# Tuning a minibinder against a DUF6794 protein

The starting design is a 65-residue minibinder with a short strand and three helices. Its target is a DUF6794 domain-containing protein from Bacteroidota, possibly just one domain of it.

Target sequence: MRFVYLQILILTTGTAFSQTTCDKYSIDYVPKNLTDAINYLDCRWTEKDKEEFKIIDENDAVAELHMGTGQGIRNNWGLWEGKKSLYRYFRTKGISHPDDMSSIILTSFHRHLNNKPIDLDGQINYYKNYWKKAREKYYQENRILTEKKKKEYDSYHKGDTVKIEFKLHTKQAYPQIYPVQGHPDLNEKPDCYVIGIVTGKHVRKGTNYTLKIRPIDICGYQKIYWSSIHEKHGDFQVGQEYNFFGLTGFKISKQ

Starting binder: MDFYILLMSDEVEEEIMEEGRKARAILKENDNEEKIFDLVEAVMDKYADDYSDEEIFDVMDEVDD

In silico complex, binder last:
């Protein structure tokens, strides 16, 4: 016998428990929060799949599904794009990586199937500590660059003229520019220089050195599209003021 | 690796940062998850046409120096 439907259909008083409890969980439904995601999986998975998943050790069970069900969760529930309640729920909890979001969902579902506490605070703390250690390692390994960028940031003042190094790509449907990366493995020879005026500066998140820059020359373009390898993009035009977040990702110099 | 170019006025940036401060104050006072989430959703919806969720969250998460 399939799972006994334990709910009363709210639109009817019948015994179709699964229809009442699980009716909203169509294949296209996007859960709104963690509890909703757990309920979605509980409704959609077969009893065989749930049994097979729940008997595997928690860490192994979640890791095994990372590139299968986990990828489906990330792609189908809008965890890359945002704009949906589930993404915003996790971001509000301090979890910003889609991989961590899908891992929390699957870990929580595994605990649910095994009648264990979800312990969301413990899971969040685990990922916060993981990324804290990763940031510390990155800064320790890149200390010279970070200290150089701090000195560079401190040397900029409102009114300064700066040059920013870009690579121009014209093969696309329209011309676009990409920042020349400061990372050694991604060095590209620049062929487009943006000249701009520093109009302000501030530090975000303690070490994200930010300049406000108004371009006055974009290698001869009045307006051009910019992109990066991190899928950030937008229009970029002479005379408009922009925030250049994260000076370590740009090659900027005084003129 | 948090770098990008963003067209955002000082006024909009400060408004989003202020909402972030409000959310953190609620968390510290009594951890009212529903109230925090409602505040966050309102900010996201207000600026959704102009910015990605990631861009808005990055500004909202900014902590004063």
């Amino acid at each position: 016998m399939r799972f006994v439907y334990l709910q009363i259909l709210i639109l009817t008083t019948g015994t179709a428990f699964s229809q009442t409890t699980c009716d909203k969980y169509s294949i296209d439904y996007v859960p709104k929060n963690l509890t909703d995601a757990i309920n979605y999986l509980d409704c959609r998975w077969t009893e065989k799949d749930k049994e097979e998943f729940k008997i595997i050790d928690e860490n192994d069970a979640v890791a095994e599904l990372h590139m299968g069900t986990g990828q489906g969760i990330r792609n189908n529930w809008g965890l890359w794009e945002g704009k949906k309640s589930l993404y915003r729920y996790f971001r509000t909890k301090g979890i910003s990586h889609p991989d961590d979001m899908s891992s929390i969902i699957l870990t929580s579902f595994h605990r649910h199937l095994n009648n264990k506490p979800i312990d969301l605070d413990g899971q969040i703390n685990y990922y916060k500590n993981y990324w804290k250690k990763a940031r510390e390692k990155y800064y320790q390994e890149n200390r010279i660059l970070t200290e150089k960028k701090k000195k560079e940031y401190d040397s900029y003042h409102k009114g300064d003229t700066v040059k920013i190094e870009f690579k121009l790509h014209t093969k696309q449907a329209y011309p676009q520019i990409y920042p020349v990366q400061g990372h050694p493995d991604l060095n590209e020879k620049p062929d487009c220089y943006v000249i701009g005026i520093v109009t302000g500066k501030h530090v975000r998140k303690g070490t994200n050195y930010t300049l406000k820059i108004r371009p006055i020359d974009i290698c001869g373009y009045q307006k051009i599209y910019w992109s990066s390898i991190h899928e950030k993009h937008g229009d970029f035009q002479v005379g408009q003021e922009y925030n250049f977040f994260g000076l370590t990702g740009f090659k900027i110099s005084k003129q | 690796m948090d770098f990008y170019i963003l067209l955002m006025s000082d006024e909009v940036e400060e408004e989003i940062m202020e909402e972030g401060r409000k959310a953190r104050a609620i968390l510290k006072e009594n951890d009212n998850e529903e109230k925090i989430f409602d505040l966050v959703e309102a900010v996201m919806d207000k600026y959704a046409d102009d910015y990605s969720d990631e861009e808005i969250f990055d500004v909202m998460d900014e902590v004063d120096d």

All structures and changes in binding described here come from computation, and none has been checked by experiment.

The binder's strand lies against target Y242 and F245, and its first helix reaches K212 and H202. Its acidic second and third helices face a basic stretch of the target that includes K83, R88, R91, K93, R204 and K205. Mutations always refer to the binder, and each mutant is built on and compared with the current lead, initially the starting design.

## 1. What does D58H do in the third helix?

Prediction: The mutant ranks about the same and is not kept. The aspartate forms salt bridges with target R91 and K205, whereas histidine hydrogen-bonds to N208 and packs against F245. These new contacts may offset the lost charge pairing.

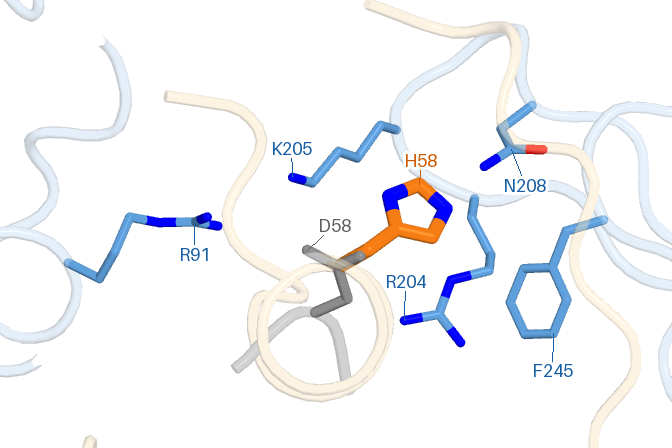
D58H near target R91, K205, N208 and F245, with the old side chain gray, the new one orange and target residues blue. Throughout, dashed lines are the polar contacts of just the one model drawn; the description keeps to bonds found in a majority of the models.

## 2. How do F57Q and D65E fare together?

Prediction: They underperform in silico and are dropped. No reliable bound arrangement emerges. In the current lead, binder F57 rests on target Y87, R88 and R91, while the terminal D65 only grazes V203. Losing the ring's broad surface is a plausible cause, though neither mutation is tested alone.

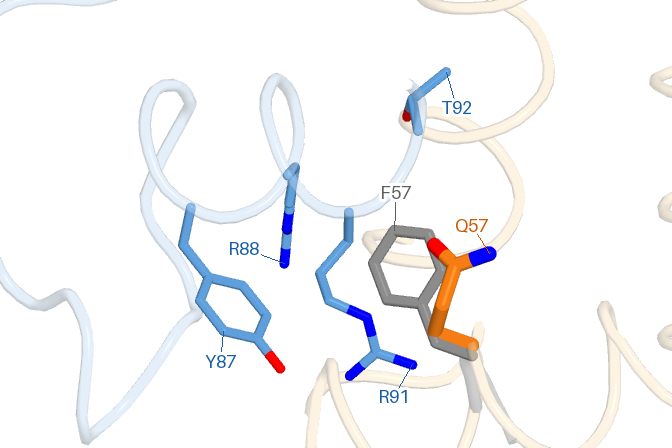
F57Q, overlaid on the earlier pose, with target Y87, R88, R91 and T92.

## 3. What follows from L27R in the first helix?

Prediction: L27R is predicted to improve binding and becomes the current lead. Leucine makes no lasting target contact, but the longer arginine hydrogen-bonds to the backbone of target T92. That added reach may explain the gain, despite a lost salt bridge between binder E62 and target R204.

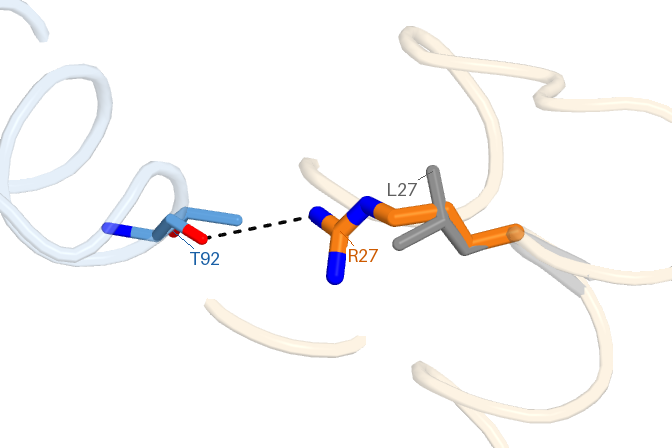
L27R beside target T92, with the old binder overlaid on the new pose.

## 4. How does the strand respond to L6F?

Prediction: The ranking is essentially unchanged, so leucine stays. Both residues share a backbone hydrogen bond with target F245, and phenylalanine adds packing against it. The backbone pairing, available to either residue, may matter more than side-chain size.

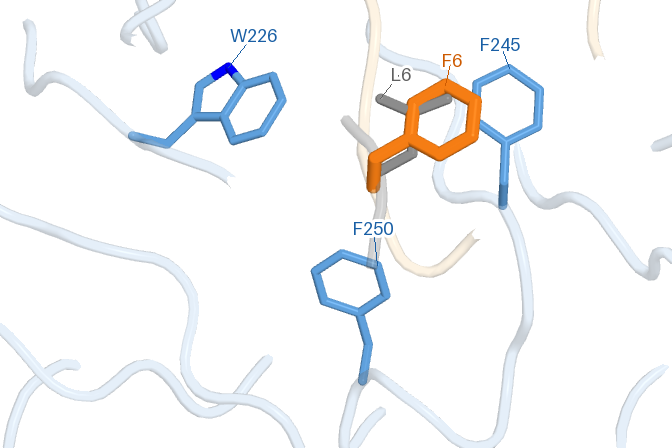
L6F with target W226, F245 and F250.

## 5. What happens with D10M, E41Y and V59P?

Prediction: The mutant ranks far worse and is discarded. The complex cannot be modelled with confidence. Salt bridges from binder D10 to target K212 and from binder E41 to target R88 become impossible. Proline, replacing a valine that skims target R204, could also disrupt the third helix. Any of these might be responsible.

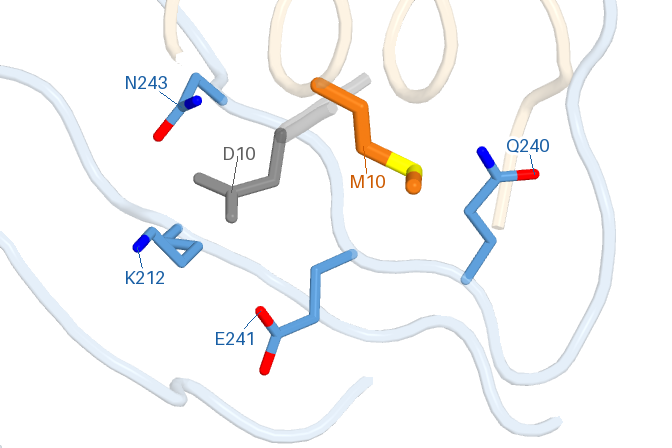
D10M, overlaid on the earlier pose, with target K212, Q240, E241 and N243.

## 6. What comes of pairing L7V with F37L?

Prediction: The pair outperforms the current lead by a wide margin in silico, and both mutations are carried forward. On the strand, V7 keeps leucine's contacts with target W226, F236 and F244 and adds Y242 and F250. Valine favors strands and may sit more snugly among these rings. In the second helix, L37 retains target R88 but loses S85 and Y89, while binder I36 gains T92. The valine is an appealing explanation, but its share is not isolated.

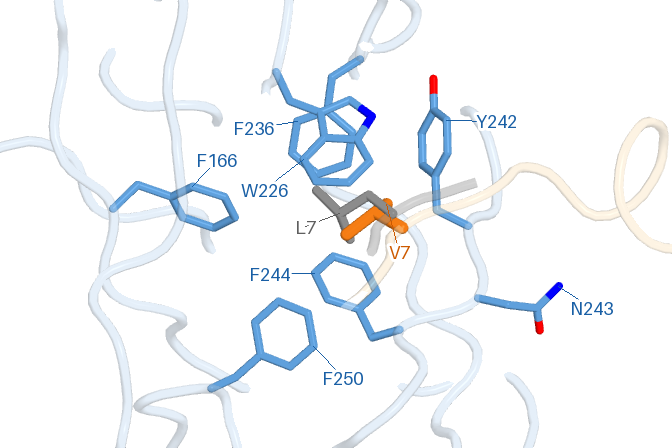
L7V among target W226, F236, Y242, F244 and F250.

## 7. What is the effect of M8L with E33D?

Prediction: The mutant ranks level with the current lead, which stays. On the strand, L8 preserves methionine's backbone bond to target N243 and its packing on F245. In the second helix, the shorter D33 still pairs with target K93. Both substitutions conserve the chemistry, which fits the result.

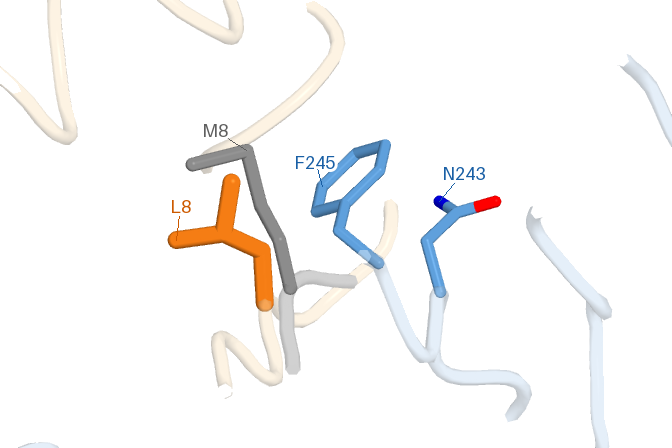
M8L with target N243 and F245.

## 8. How do L37M and E41N play out in the second helix?

Prediction: This mutant is predicted to bind better and takes over as the current lead. Flexible M37 packs on target Y89 as well as R88. N41 hydrogen-bonds to R88, where glutamate packed against it and bonded to S85. The pair may fit this target helix more closely, even though binder R27 loses its bond to the T92 backbone.

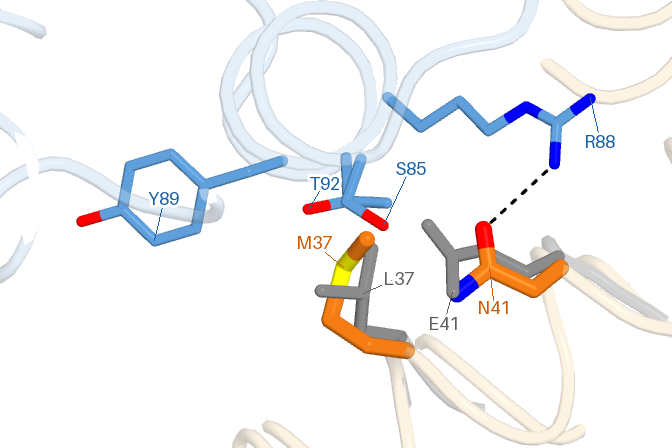
L37M and E41N with target S85, R88, Y89 and T92.

## 9. Where do R27E, M44A and D65Q lead?

Prediction: The mutant ranks better, and all three mutations are kept. E27 gives up arginine's hydrogen bond to target T92 but removes a positive charge near K93, and binder R24 now bonds to the T92 backbone. In the second helix, little A44 still touches target R88. The terminal Q65 loses a salt bridge to target R135. Relief of repulsion or crowding could help, but no single mutation can be credited.

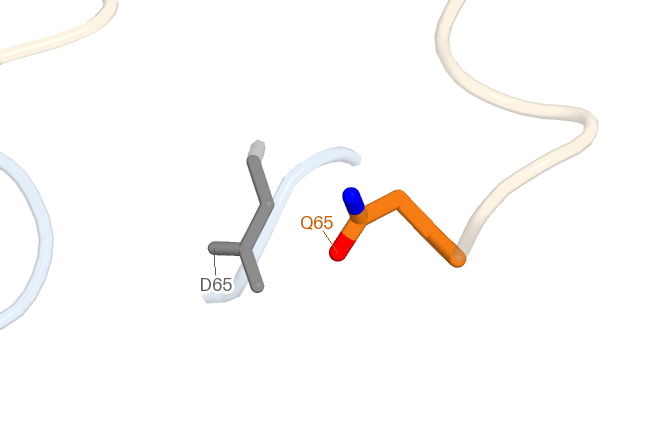
D65Q, with the old binder overlaid on the new pose and no target residue near enough to draw.

## 10. What do M1E, I36Y and D53I do?

Prediction: They are predicted to impair binding severely and are rejected. No dependable pose is found. In the current lead, binder M1 lies against target W131, R135 and Y138, and I36 brushes T92. D53, in the third helix, bonds to the target K83 backbone and pairs with R88. Isoleucine can do neither, though charging the first residue or enlarging residue 36 could also hurt.

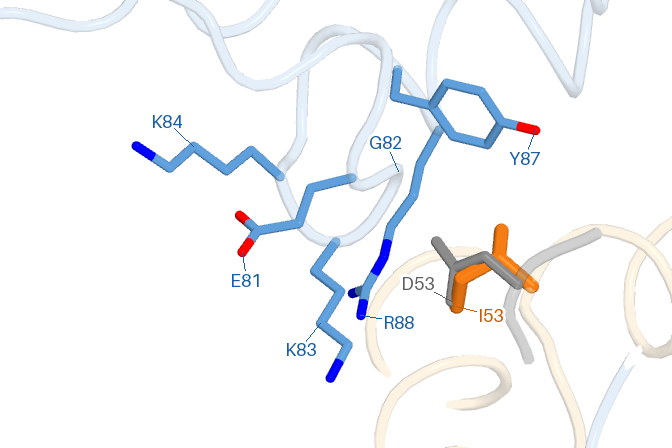
D53I with target G82, K83, Y87 and R88.

## 11. How does A48F with E54D compare?

Prediction: It ranks worse, so the current lead stands. At the end of the second helix, F48 keeps alanine's backbone bond to target K83, packs against that lysine and adds a bond to K232. In the third helix, D54 forms a salt bridge with target R91, which glutamate hardly touches. These gains do not explain the decline, although binder M1 loses target R135 and binder M37 loses S85.

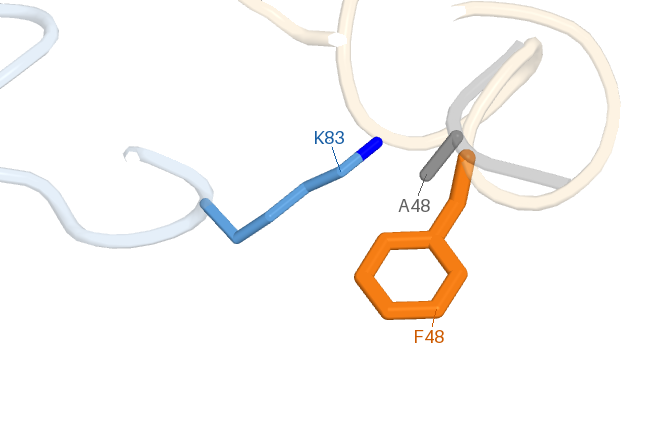
A48F beside target K83.

## 12. What results from A48M, S52V and F57M?

Prediction: The mutant underperforms heavily in silico and is set aside. Its placement on the target is uncertain. It enlarges the alanine beside target K83, swaps a loop serine touching H230 for valine, and removes the ring lying on R88 and R91. Both mutants lacking F57 lose a reliable pose, suggesting that the ring matters, but each carries other mutations.

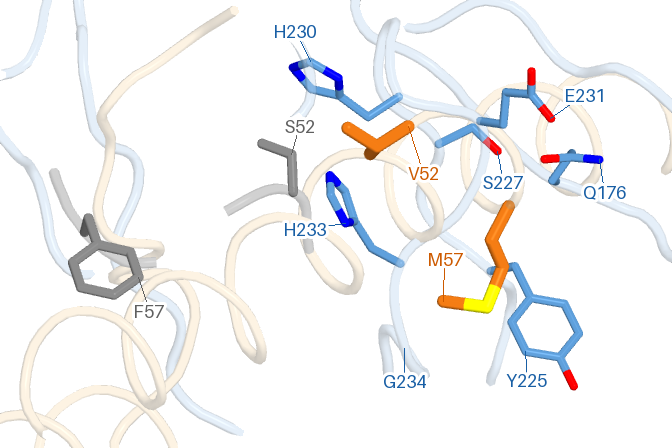
F57M and S52V, overlaid on the earlier pose, with target residues including Y225, S227, H230 and H233.

## 13. How do F3L, A44E and Y51S fare?

Prediction: This combination is predicted to bind much worse and is not adopted. It yields no trustworthy pose. Binder loop residues F3 and Y51 have little or no target contact, while A44 sits against target R88, where an acid might seem welcome. The contacts leave the result unexplained, though the lost rings might support the binder's own fold.

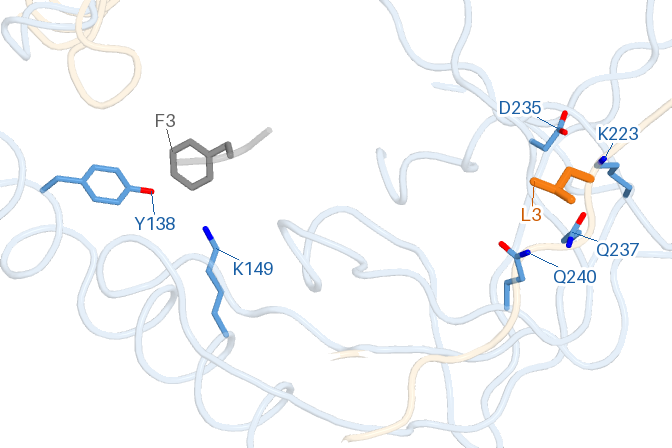
F3L, overlaid on the earlier pose, with target residues including Y138, K223 and D235.

## 14. What happens with E13L, D53V and E54D?

Prediction: The mutant ranks far worse, leaving the current lead in place. In the first helix, L13 still packs on target F245 but loses glutamate's salt bridge to R204 and hydrogen bond to N243. V53 touches target Y87 and R88 without aspartate's salt bridge or its bond to the K83 backbone. D54 gains polar contacts with target Y87 and R91, which apparently cannot compensate. As with D53I, the result suggests that grease is a poor substitute for this acid.

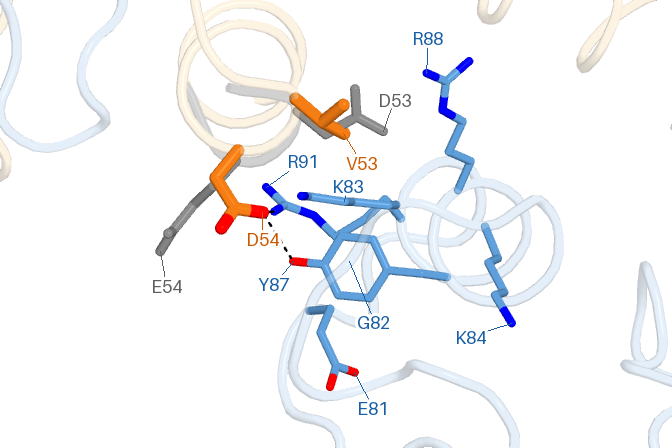
D53V and E54D with target K83, Y87, R88 and R91.

## 15. What does E33L do in the second helix?

Prediction: It performs about equally in silico and is not retained. Leucine trades the salt bridge with target K93 for packing against target N33 and Y89. The site seems to accept either kind of contact.

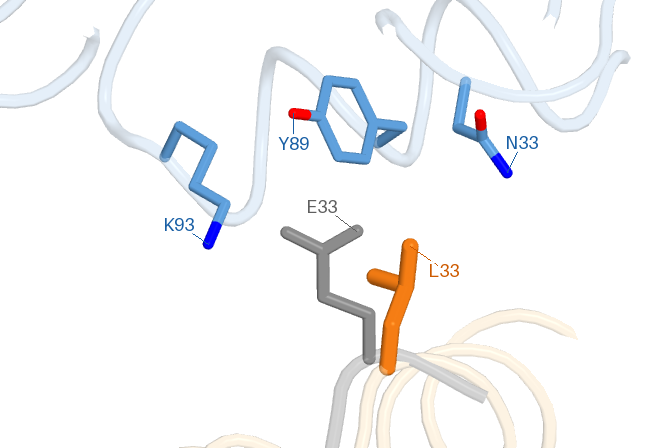
E33L with target N33, Y89 and K93.

## What does this target want from a binder?

The best design comes from mutant 9 and is predicted to bind far better than the start, with a confidently modelled interface. It carries L7V, L27E, F37M, E41N, M44A and D65Q.

Final binder: MDFYILVMSDEVEEEIMEEGRKARAIEKENDNEEKIMDLVNAVADKYADDYSDEEIFDVMDEVDQ

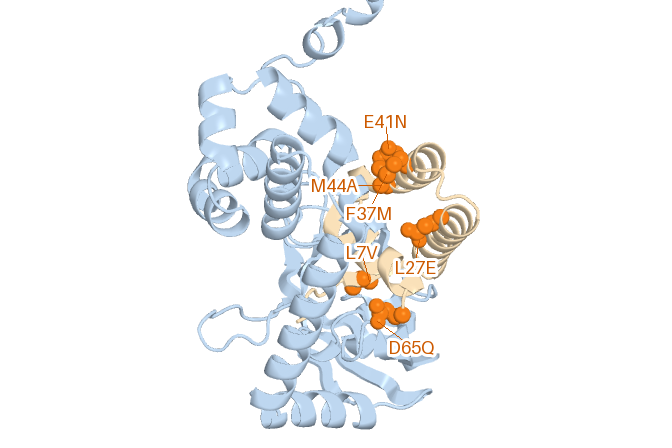
The final complex, with the target pale blue, the binder pale orange and side chains that differ from the start as orange spheres.

The predictions favor a binder strand whose residues 6 and 8 pair with the backbone of target F245 and N243, with a compact hydrophobic V7 among W226, F236, Y242, F244 and F250. Along the target helix bearing S85, R88 and Y89, they favor flexible M37, polar N41 and small A44, with aromatic F57 against R88 and R91.

They also favor keeping the binder acids D10, E13 and D53, which face target K212, R204 and R88, respectively. Binder positions 6, 8, 33 and 58 tolerate the substitutions tried.

Combinations to avoid are those that make these key acids hydrophobic, remove F57, enlarge A48 or put proline in the third helix. Most of these preferences rest on mutations made together, so individual contributions remain inferences, and extra contacts alone do not guarantee better predicted binding.